The binder covers a patch on a FabA-like domain protein from Desulfovibrio where the N-terminal segment runs into a β-strand, with a helix on one side and further strands on the other. The surface mixes prolines, leucines and alanines with charged glutamates and arginines. The binder is a nanobody (VHH) of 119 residues. None of these designs has been made or assayed, so every structure and binding effect is a prediction.

Target sequence: MMPPLEAVLRFPGHASLLADHFPGAPRVPGSCLLEAMRRAVEEAFPSRRVCAVRRARFRHFVLPDSDLLCRMEPGDRGDALPSEVRCRLLHGDACLAEAVFSLE

Starting design: EVQLLESGGGEVQPGGSLRLSCAASGFNFSSSQISWYRQAPGKQREWVSVILISGSIYYAESVKGRFTISRDNAKNTLYLQMSSLRAEDTAVYYCAKFEPSNRNPTYYWGQGTLVTVKP

A model of the two together, with the target as the first chain:
């Protein structure tokens, strides 16, 4: 049985994100958020691979260079490694994005 | 080096209470995921409660409403307040720090403290 896990994520303010970092509309692209969450899941479960994204929802824009939390919630339990992990990308109390990953 | 030292175990009657402590050092306590596990004789170690990096708290179903996890960041100490204790709570209780960056999920463990709930 695995409890929920959290990892800290950052999105550096490099040139492509800085091009999107104009006054009024700075944000990290949703594909970058998804890739970072996928990577966090694979780091937390290194004997498994993400084989699918079951669901993704992007609720709010994300500023570069912020510390965000990726909360990973393993799916229905057993004593074995999980087959699905639900991720929520958090900043303070706000959920900025979420995804469900299938593992193989 | 990561060090975790549990204390506060002992014998207690059913329905009684105990408070466990885990003194921690060698890492940034306030920004770490720290949890309580337990292992009854002849059984696999099982998760009891966790405080996530965010401060969010979760409990295993078997202890919800009876156990309360907390931490004191100034003292680098994790606590487990146990109440309404039952015979099935008899176990060695371990403090654990999760390390997500390894090839497999890896925990740093304390030596454990024994809780015995006498029938």
């Amino acid at each position: 049985m695995m409890p929920p896990l959290e990892a800290v994520l950052r999105f550096p303010g490099h040139a492509s994100l800085l091009a999107d970092h104009f006054p009024g509309a700075p944000r990290v692209p949703g594909s970058c958020l998804l890739e970072a969450m996928r990577r966090a899941v694979e780091e937390a479960f290194p004997s498994r691979r993400v084989c699918a994204v079951r669901r993704a929802r992007f609720r709010h824009f994300v500023l570069p260079d912020s510390d965000l939390l990726c909360r990973m919630e393993p799916g229905d339990r057993g004593d074995a490694l999980p087959s699905e992990v639900r991720c929520r990308l958090l900043h303070g109390d706000a959920c900025l994005a979420e995804a469900v990953f299938s593992l193989e | 080096e990561v060090q975790l030292l549990e204390s506060g175990g002992g014998e207690v009657q059913p329905g009684g209470s105990l408070r466990l402590s885990c003194a921690a050092s060698g890492f940034n306590f306030s920004s770490s995921q720290i949890s309580w596990y337990r292992q009854a004789p002849g059984k696999q170690r099982e998760w009891v409660s966790v405080i996530l990096i965010s401060g969010s708290i979760y409990y295993a179903e078997s202890v919800k409403g009876r156990f309360t996890i907390s931490r004191d960041n100034a003292k680098n100490t994790l606590y487990l307040q146990m109440s309404s204790l039952r015979a099935e709570d008899t176990a060695v209780y371990y403090c654990a720090k999760f390390e997500p960056s390894n090839r497999n999920p890896t925990y740093y463990w304390g030596q454990g403290t024994l809780v015995t709930v006498k029938p």

Numbering is sequential along each chain, not an antibody scheme. Target residues are marked as such, and all others belong to the binder. Each variant is built on the best design so far and compared with it.

R103M/N104K changes two neighbours in CDR3, neither in steady contact with the target. The pair gives a predicted gain and is carried forward. The new side chains make no steady contact either, so the interface does not explain the result, and neither replacement can be credited alone.

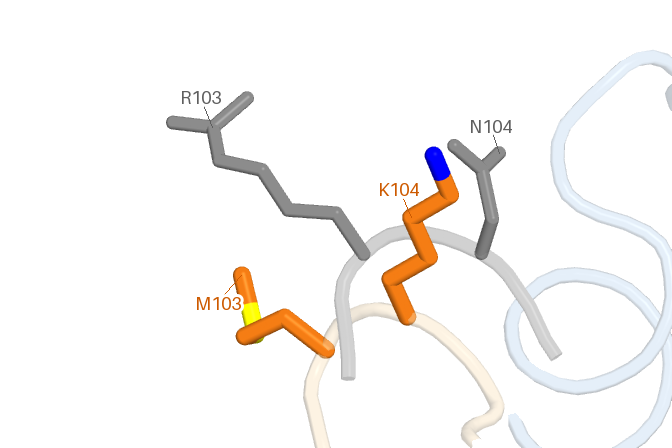
R103M/N104K, with the old binder laid onto the new pose, old side chains in gray and new ones in orange; target residues, blue in close-ups, are too distant to be drawn here. Each close-up shows one of several predicted models, with close polar atoms joined by dashes; the discussion ignores those that don't recur across predictions.

V50L lengthens a CDR2 side chain that only grazes target P3. The result is a large predicted loss, and V50 stays. The model can no longer place the binder with confidence. Leucine is only one carbon larger, which suggests little spare room here, or a need for valine's β-branched shape.

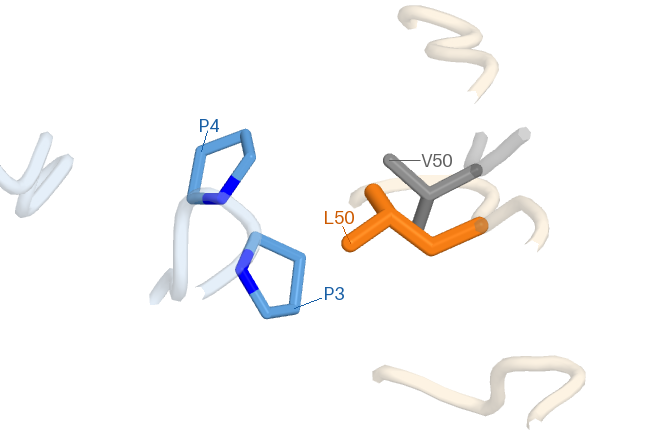
V50L beside target P3 and P4.

I53Q puts an amide in CDR2, where isoleucine lies against target E6 and L69 and hydrogen-bonds to that glutamate through its backbone. This is expected to hurt badly, so I53 is kept. No reliable pose emerges. Glutamine could offer the same backbone bond, so the likelier cause is the loss of a nonpolar partner for target L69.

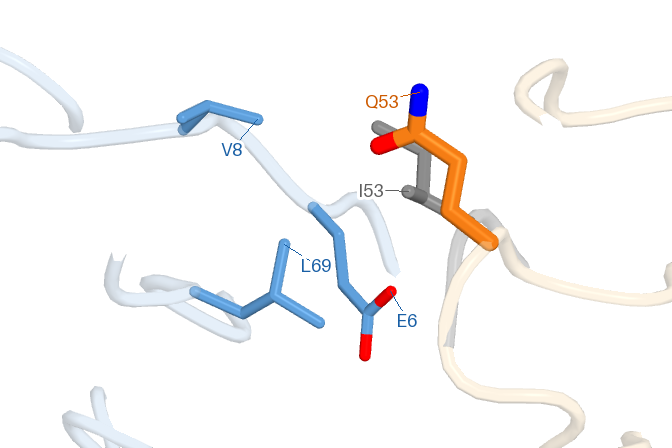
I53Q laid onto the earlier design's pose, with target E6, V8 and L69.

P100L replaces a CDR3 proline that just brushes target E6. A large gain is predicted, and L100 joins the best design so far. The leucine rests against target A7 on the strand and target E43 on the helix. It probably fills space between them that proline cannot reach. It also has a backbone NH, which proline lacks, and this may help the loop lie along the strand.

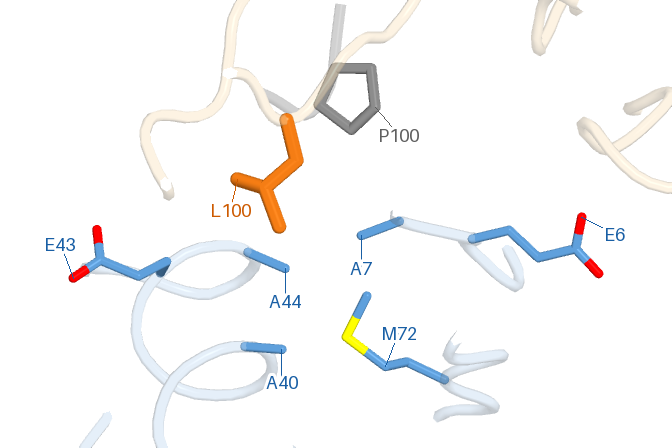
P100L among target E6, A7, A40, E43, A44 and M72.

S54H/Y58I removes two hydroxyls from CDR2. S54 hydrogen-bonds to target E6 and R71, with a further backbone bond to the glutamate, while Y58 covers target P4 and hydrogen-bonds to target R71 and E73. Together the replacements bring a large predicted loss, and neither is kept. The binder's placement becomes uncertain. Disruption of this polar network is a plausible cause, though the two effects cannot be separated.

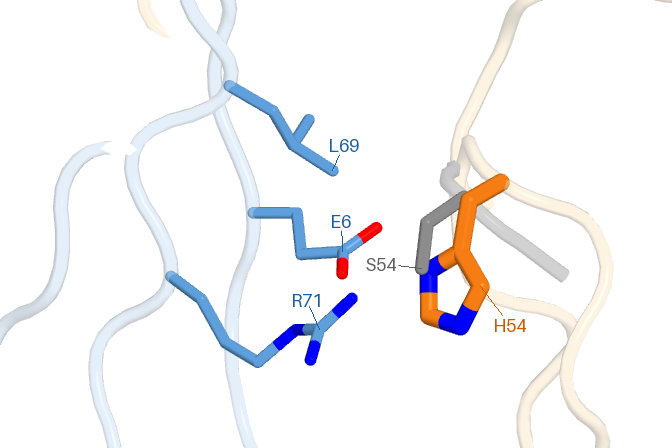
S54H with target E6, L69 and R71.

Y107D exchanges a CDR3 tyrosine, in light contact with target M2 and L5, for a short acid. It is expected to hurt, and Y107 remains. Aspartate finds no steady partner, and P105 loses its contact with target P46. The ring may help hold CDR3 in shape despite touching so little of the target.

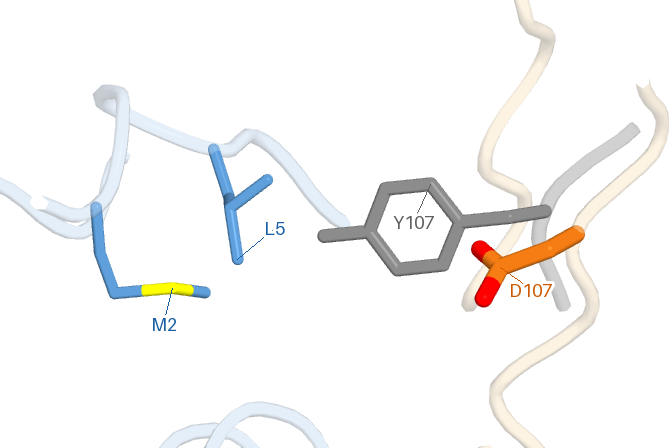
Y107D near target M2 and L5.

Y58T shortens the side chain that lies on target P4 and hydrogen-bonds to target R71 and E73. The predicted loss is large, and the variant is dropped. Threonine still touches target P4 but makes neither bond, and the bond from S56 to target R71 goes too. Its hydroxyl apparently sits too close to the backbone to reach the charged residues.

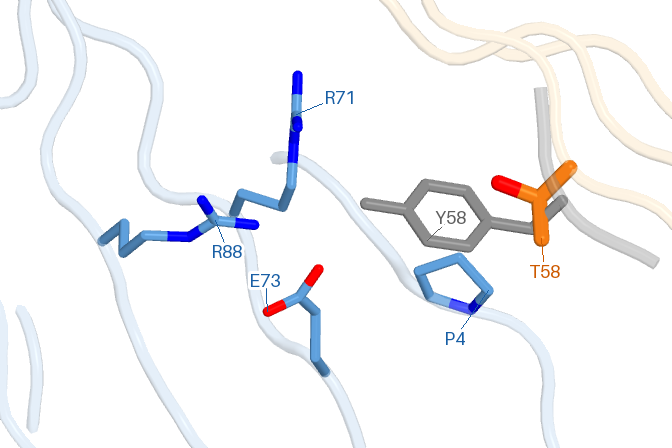
Y58T with target P4, R71, E73 and R88.

F98Y adds a hydroxyl to the CDR3 ring that rests on target L5. The prediction is essentially unchanged, and the best design so far retains F98. Tyrosine makes the same contact, which suggests that the ring does the work and the hydroxyl is merely tolerated.

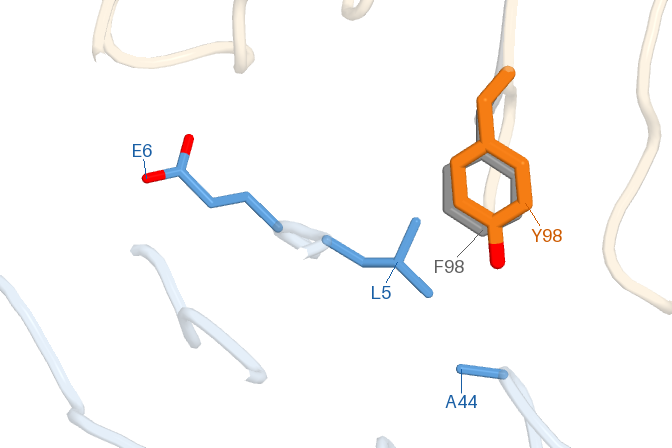
F98Y with target L5, E6 and A44.

Y58E places a carboxylate where tyrosine meets target P4, R71 and E73. This is expected to hurt a great deal and is not adopted. Only the contact with target P4 survives. Glutamate could in principle pair with target R71, but no such salt bridge appears, perhaps because the side chain is too short or is repelled by target E73.

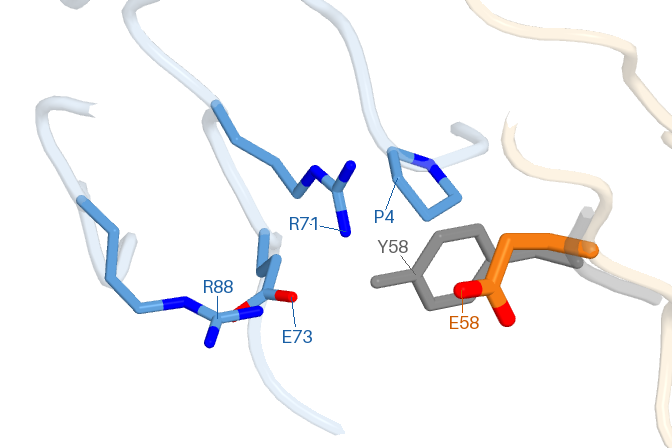
Y58E with target P4, R71, E73 and R88.

L52V/I53W shrinks one CDR2 residue and enlarges the next. L52 nestles among target P4, L5, E6 and R71, and I53 touches target E6 and L69. The outcome is a large predicted loss, so both residues stay as they were. The model settles on no convincing complex. Valine may leave a gap, tryptophan may crowd the strand, or both.

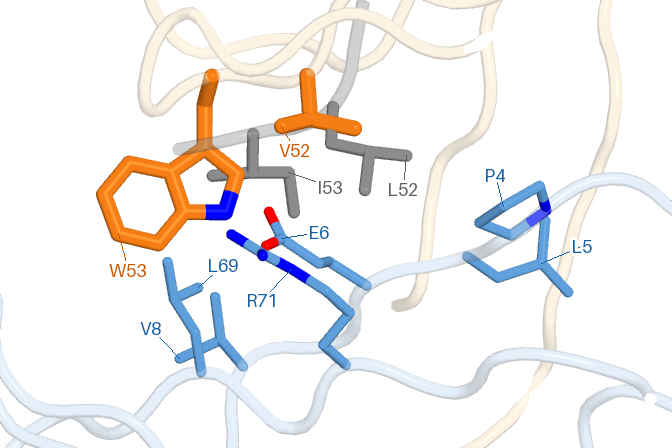
L52V/I53W laid onto the earlier design's pose, with target P4, L5, E6, V8, L69 and R71.

S54T adds a methyl group to the serine that hydrogen-bonds to target E6 and R71. It is expected to help, and T54 is carried forward. Threonine preserves the side-chain and backbone bonds and also packs against target E6. The surroundings adjust: Q33 now touches target E6, Y58 leans on target E73, and framework E61 comes near the like-charged target D76. Meanwhile Y58 loses its bond to target R71, and P105 leaves target P46. The net benefit probably comes from closer packing with the hydroxyl intact.

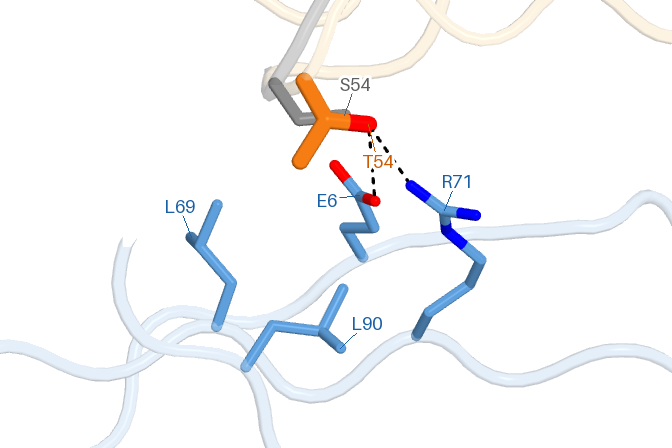
S54T with target E6, L69, R71 and L90.

Y58E/F98Y alters two aromatic positions. Y58 now lies against target P4 and E73 and hydrogen-bonds to the latter, while F98 touches target L5 and A44. A large loss is predicted, and the pair is set aside. There is no trustworthy pose to inspect, but the earlier single replacements point to Y58E, since F98Y alone makes little difference.

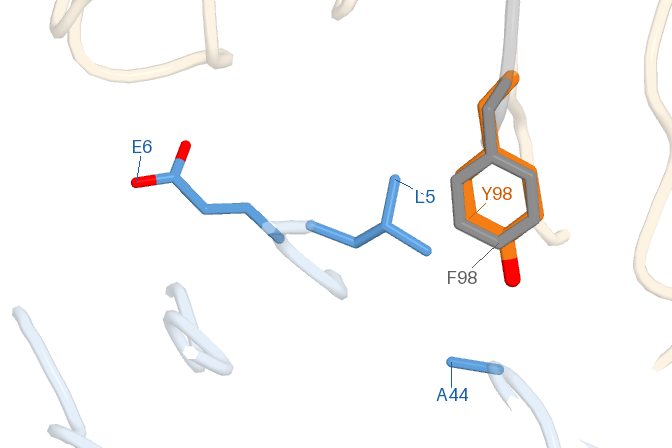
F98Y, with the variant laid onto the earlier design's pose, beside target L5, E6 and A44.

F98I trades the ring on target L5 and A44 for a branched aliphatic side chain. This gives a predicted loss, and F98 stays. Isoleucine holds target L5 but not A44. L100 picks up target L5 while losing target A40 and E43, and Y58 no longer packs against target E73. The smaller residue seems to let CDR3 slip away from the helix, which either aromatic ring may prevent.

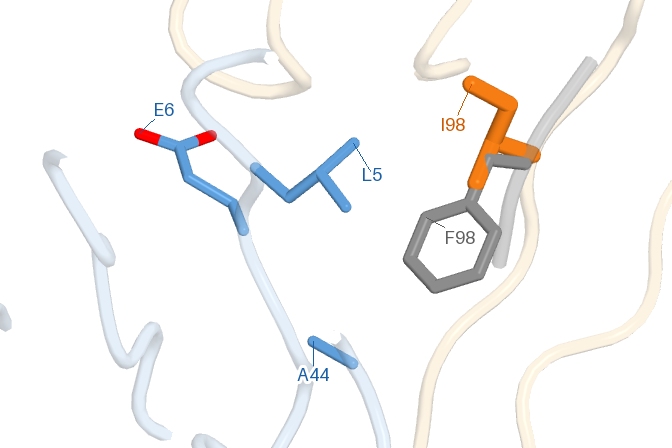
F98I with target L5, E6 and A44.

L52F brings a ring into the place leucine occupies among target P4, L5, E6 and R71. It is expected to hurt severely, and L52 is retained. The binder has no well-defined position on the target. A site enclosed by these neighbours probably cannot accommodate a larger, rigid side chain, even a hydrophobic one.

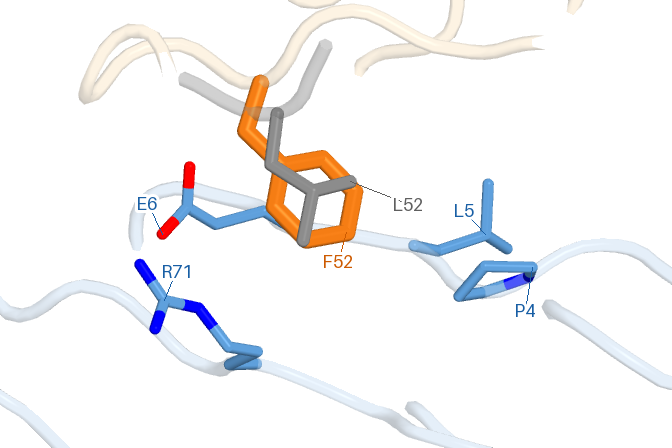
L52F among target P4, L5, E6 and R71.

Q33L/T54I makes two polar residues nonpolar. Q33, in CDR1, touches target L5 and E6 and hydrogen-bonds to the backbone of the latter, while T54 bonds to target E6 and R71. The variant shows a large predicted loss and is discarded. Its pose is unreliable. Neither new side chain can form a hydrogen bond, which likely matters around target E6, although each one's share is unknown.

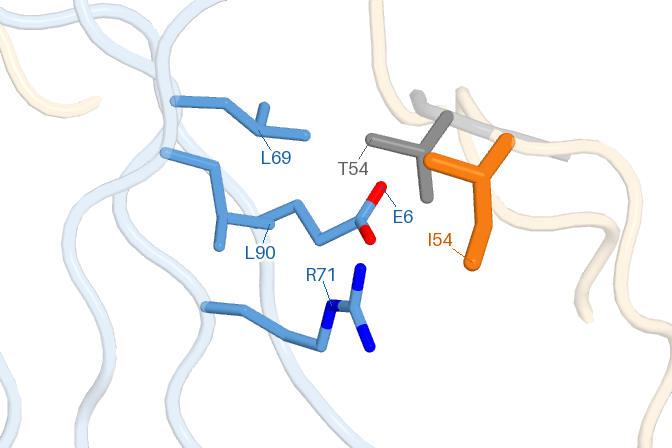
T54I with target E6, L69, R71 and L90.

Q33V changes only the glutamine that lies on target L5 and E6 and bonds to the strand's backbone. The predicted loss is large, so Q33 remains. No dependable complex is modelled. Valine is shorter and has no amide, so it presumably gives up both the reach and the hydrogen bond.

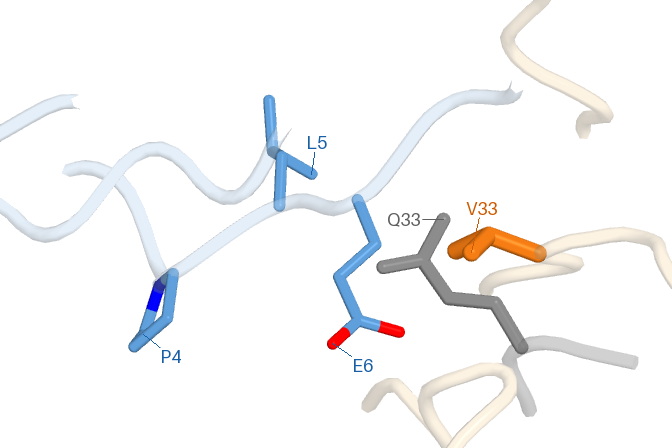
Q33V with target P4, L5 and E6.

Y58W enlarges the ring that spans target P4 and E73 and hydrogen-bonds to the glutamate. This replacement is expected to hurt greatly and is not kept. Tryptophan touches both residues but lacks the bond. S56 also loses its bond to target R71, Q33 stops packing against target E6, and E61 moves away from target D76. An aromatic surface alone appears insufficient, and tyrosine's size and terminal hydroxyl probably both count.

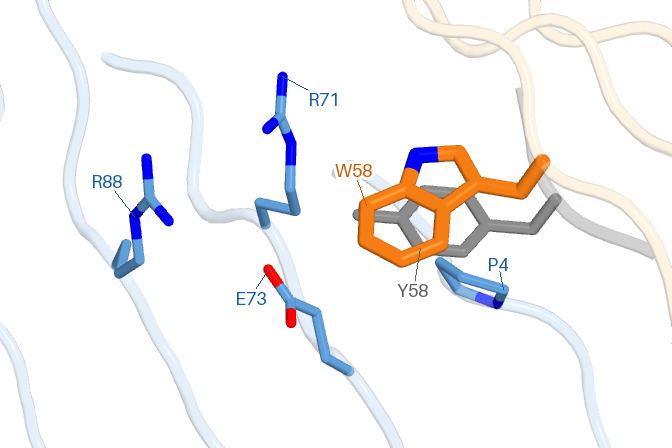
Y58W with target P4, R71, E73 and R88.

Q33F sets a phenyl ring where glutamine contacts target L5 and bonds to the backbone of target E6. A large predicted loss follows, leaving Q33 in place. The model cannot dock this variant with any certainty. Small and large nonpolar residues both fare poorly here, which points to the missing amide more than to size.

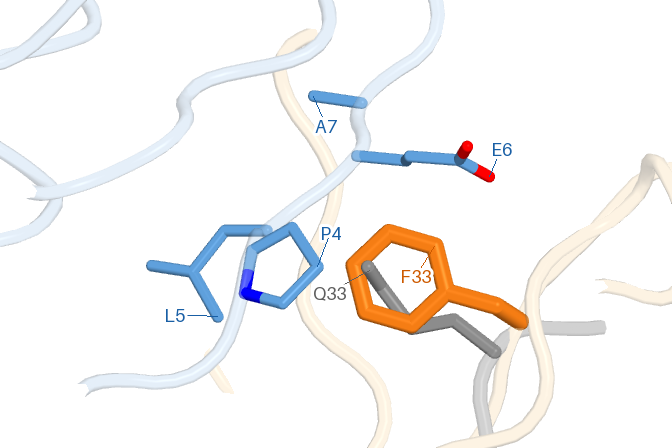
Q33F with target P4, L5, E6 and A7.

M103Q substitutes a polar side chain of similar length for methionine, which in the best design so far lies against target L9, A36 and R39. It is expected to hurt sharply, and M103 stays. Glutamine leaves that patch for target E43. Q33 gains a bond to the backbone of target P4, P105 regains target P46, and E61 draws away from target D76, but the packing of Q33 on target E6 and of Y58 on target E73 is lost. The patch likely prefers a flexible nonpolar residue, whose removal seems to shift the whole binder.

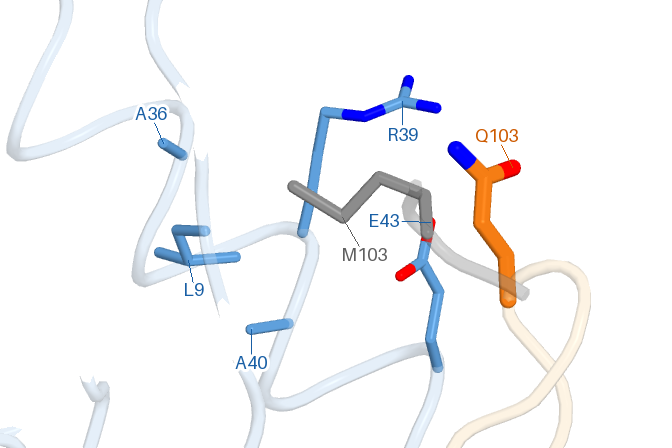
M103Q with target L9, A36, R39, A40 and E43.

The best design overall carries S54T/P100L/R103M/N104K. It shows a large predicted gain over the start, and its interface is modelled with confidence.

Final design: EVQLLESGGGEVQPGGSLRLSCAASGFNFSSSQISWYRQAPGKQREWVSVILITGSIYYAESVKGRFTISRDNAKNTLYLQMSSLRAEDTAVYYCAKFELSNMKPTYYWGQGTLVTVKP

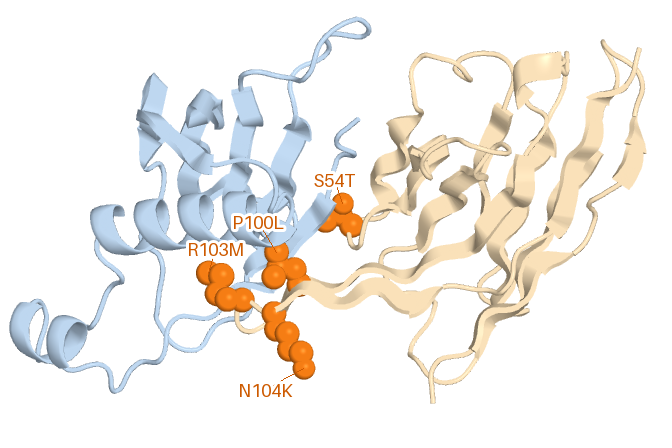
The whole final complex, with the target in pale blue, the binder in pale orange and the side chains that differ from the start as orange spheres.

Against this target, the predictions favor a binder that surrounds target E6 with hydrogen bonds and close-fitting side chains. That means glutamine at 33 to reach the target backbone, leucine at 52, isoleucine at 53, and a small hydroxyl residue at 54, with threonine ahead of serine. Position 58 calls for tyrosine, which covers target P4 and bonds to target E73. Alongside, S56 bonds to target R71 and framework W47 covers target P3 and P4, though neither position is varied.

On the helix side, the predictions favor nonpolar residues in CDR3. Phenylalanine or tyrosine suits 98, over target L5. Leucine at 100 bridges target A7 and the helix at target A40, E43 and A44, while its backbone bonds to that of target V8. Methionine at 103 covers target L9, A36 and R39. The separate contribution of K104 is unknown.

The predictions argue against extra bulk at 50 or 52, nonpolar residues at 33, glutamine at 53 or 103, isoleucine at 98, aspartate at 107, and every replacement tried for Y58.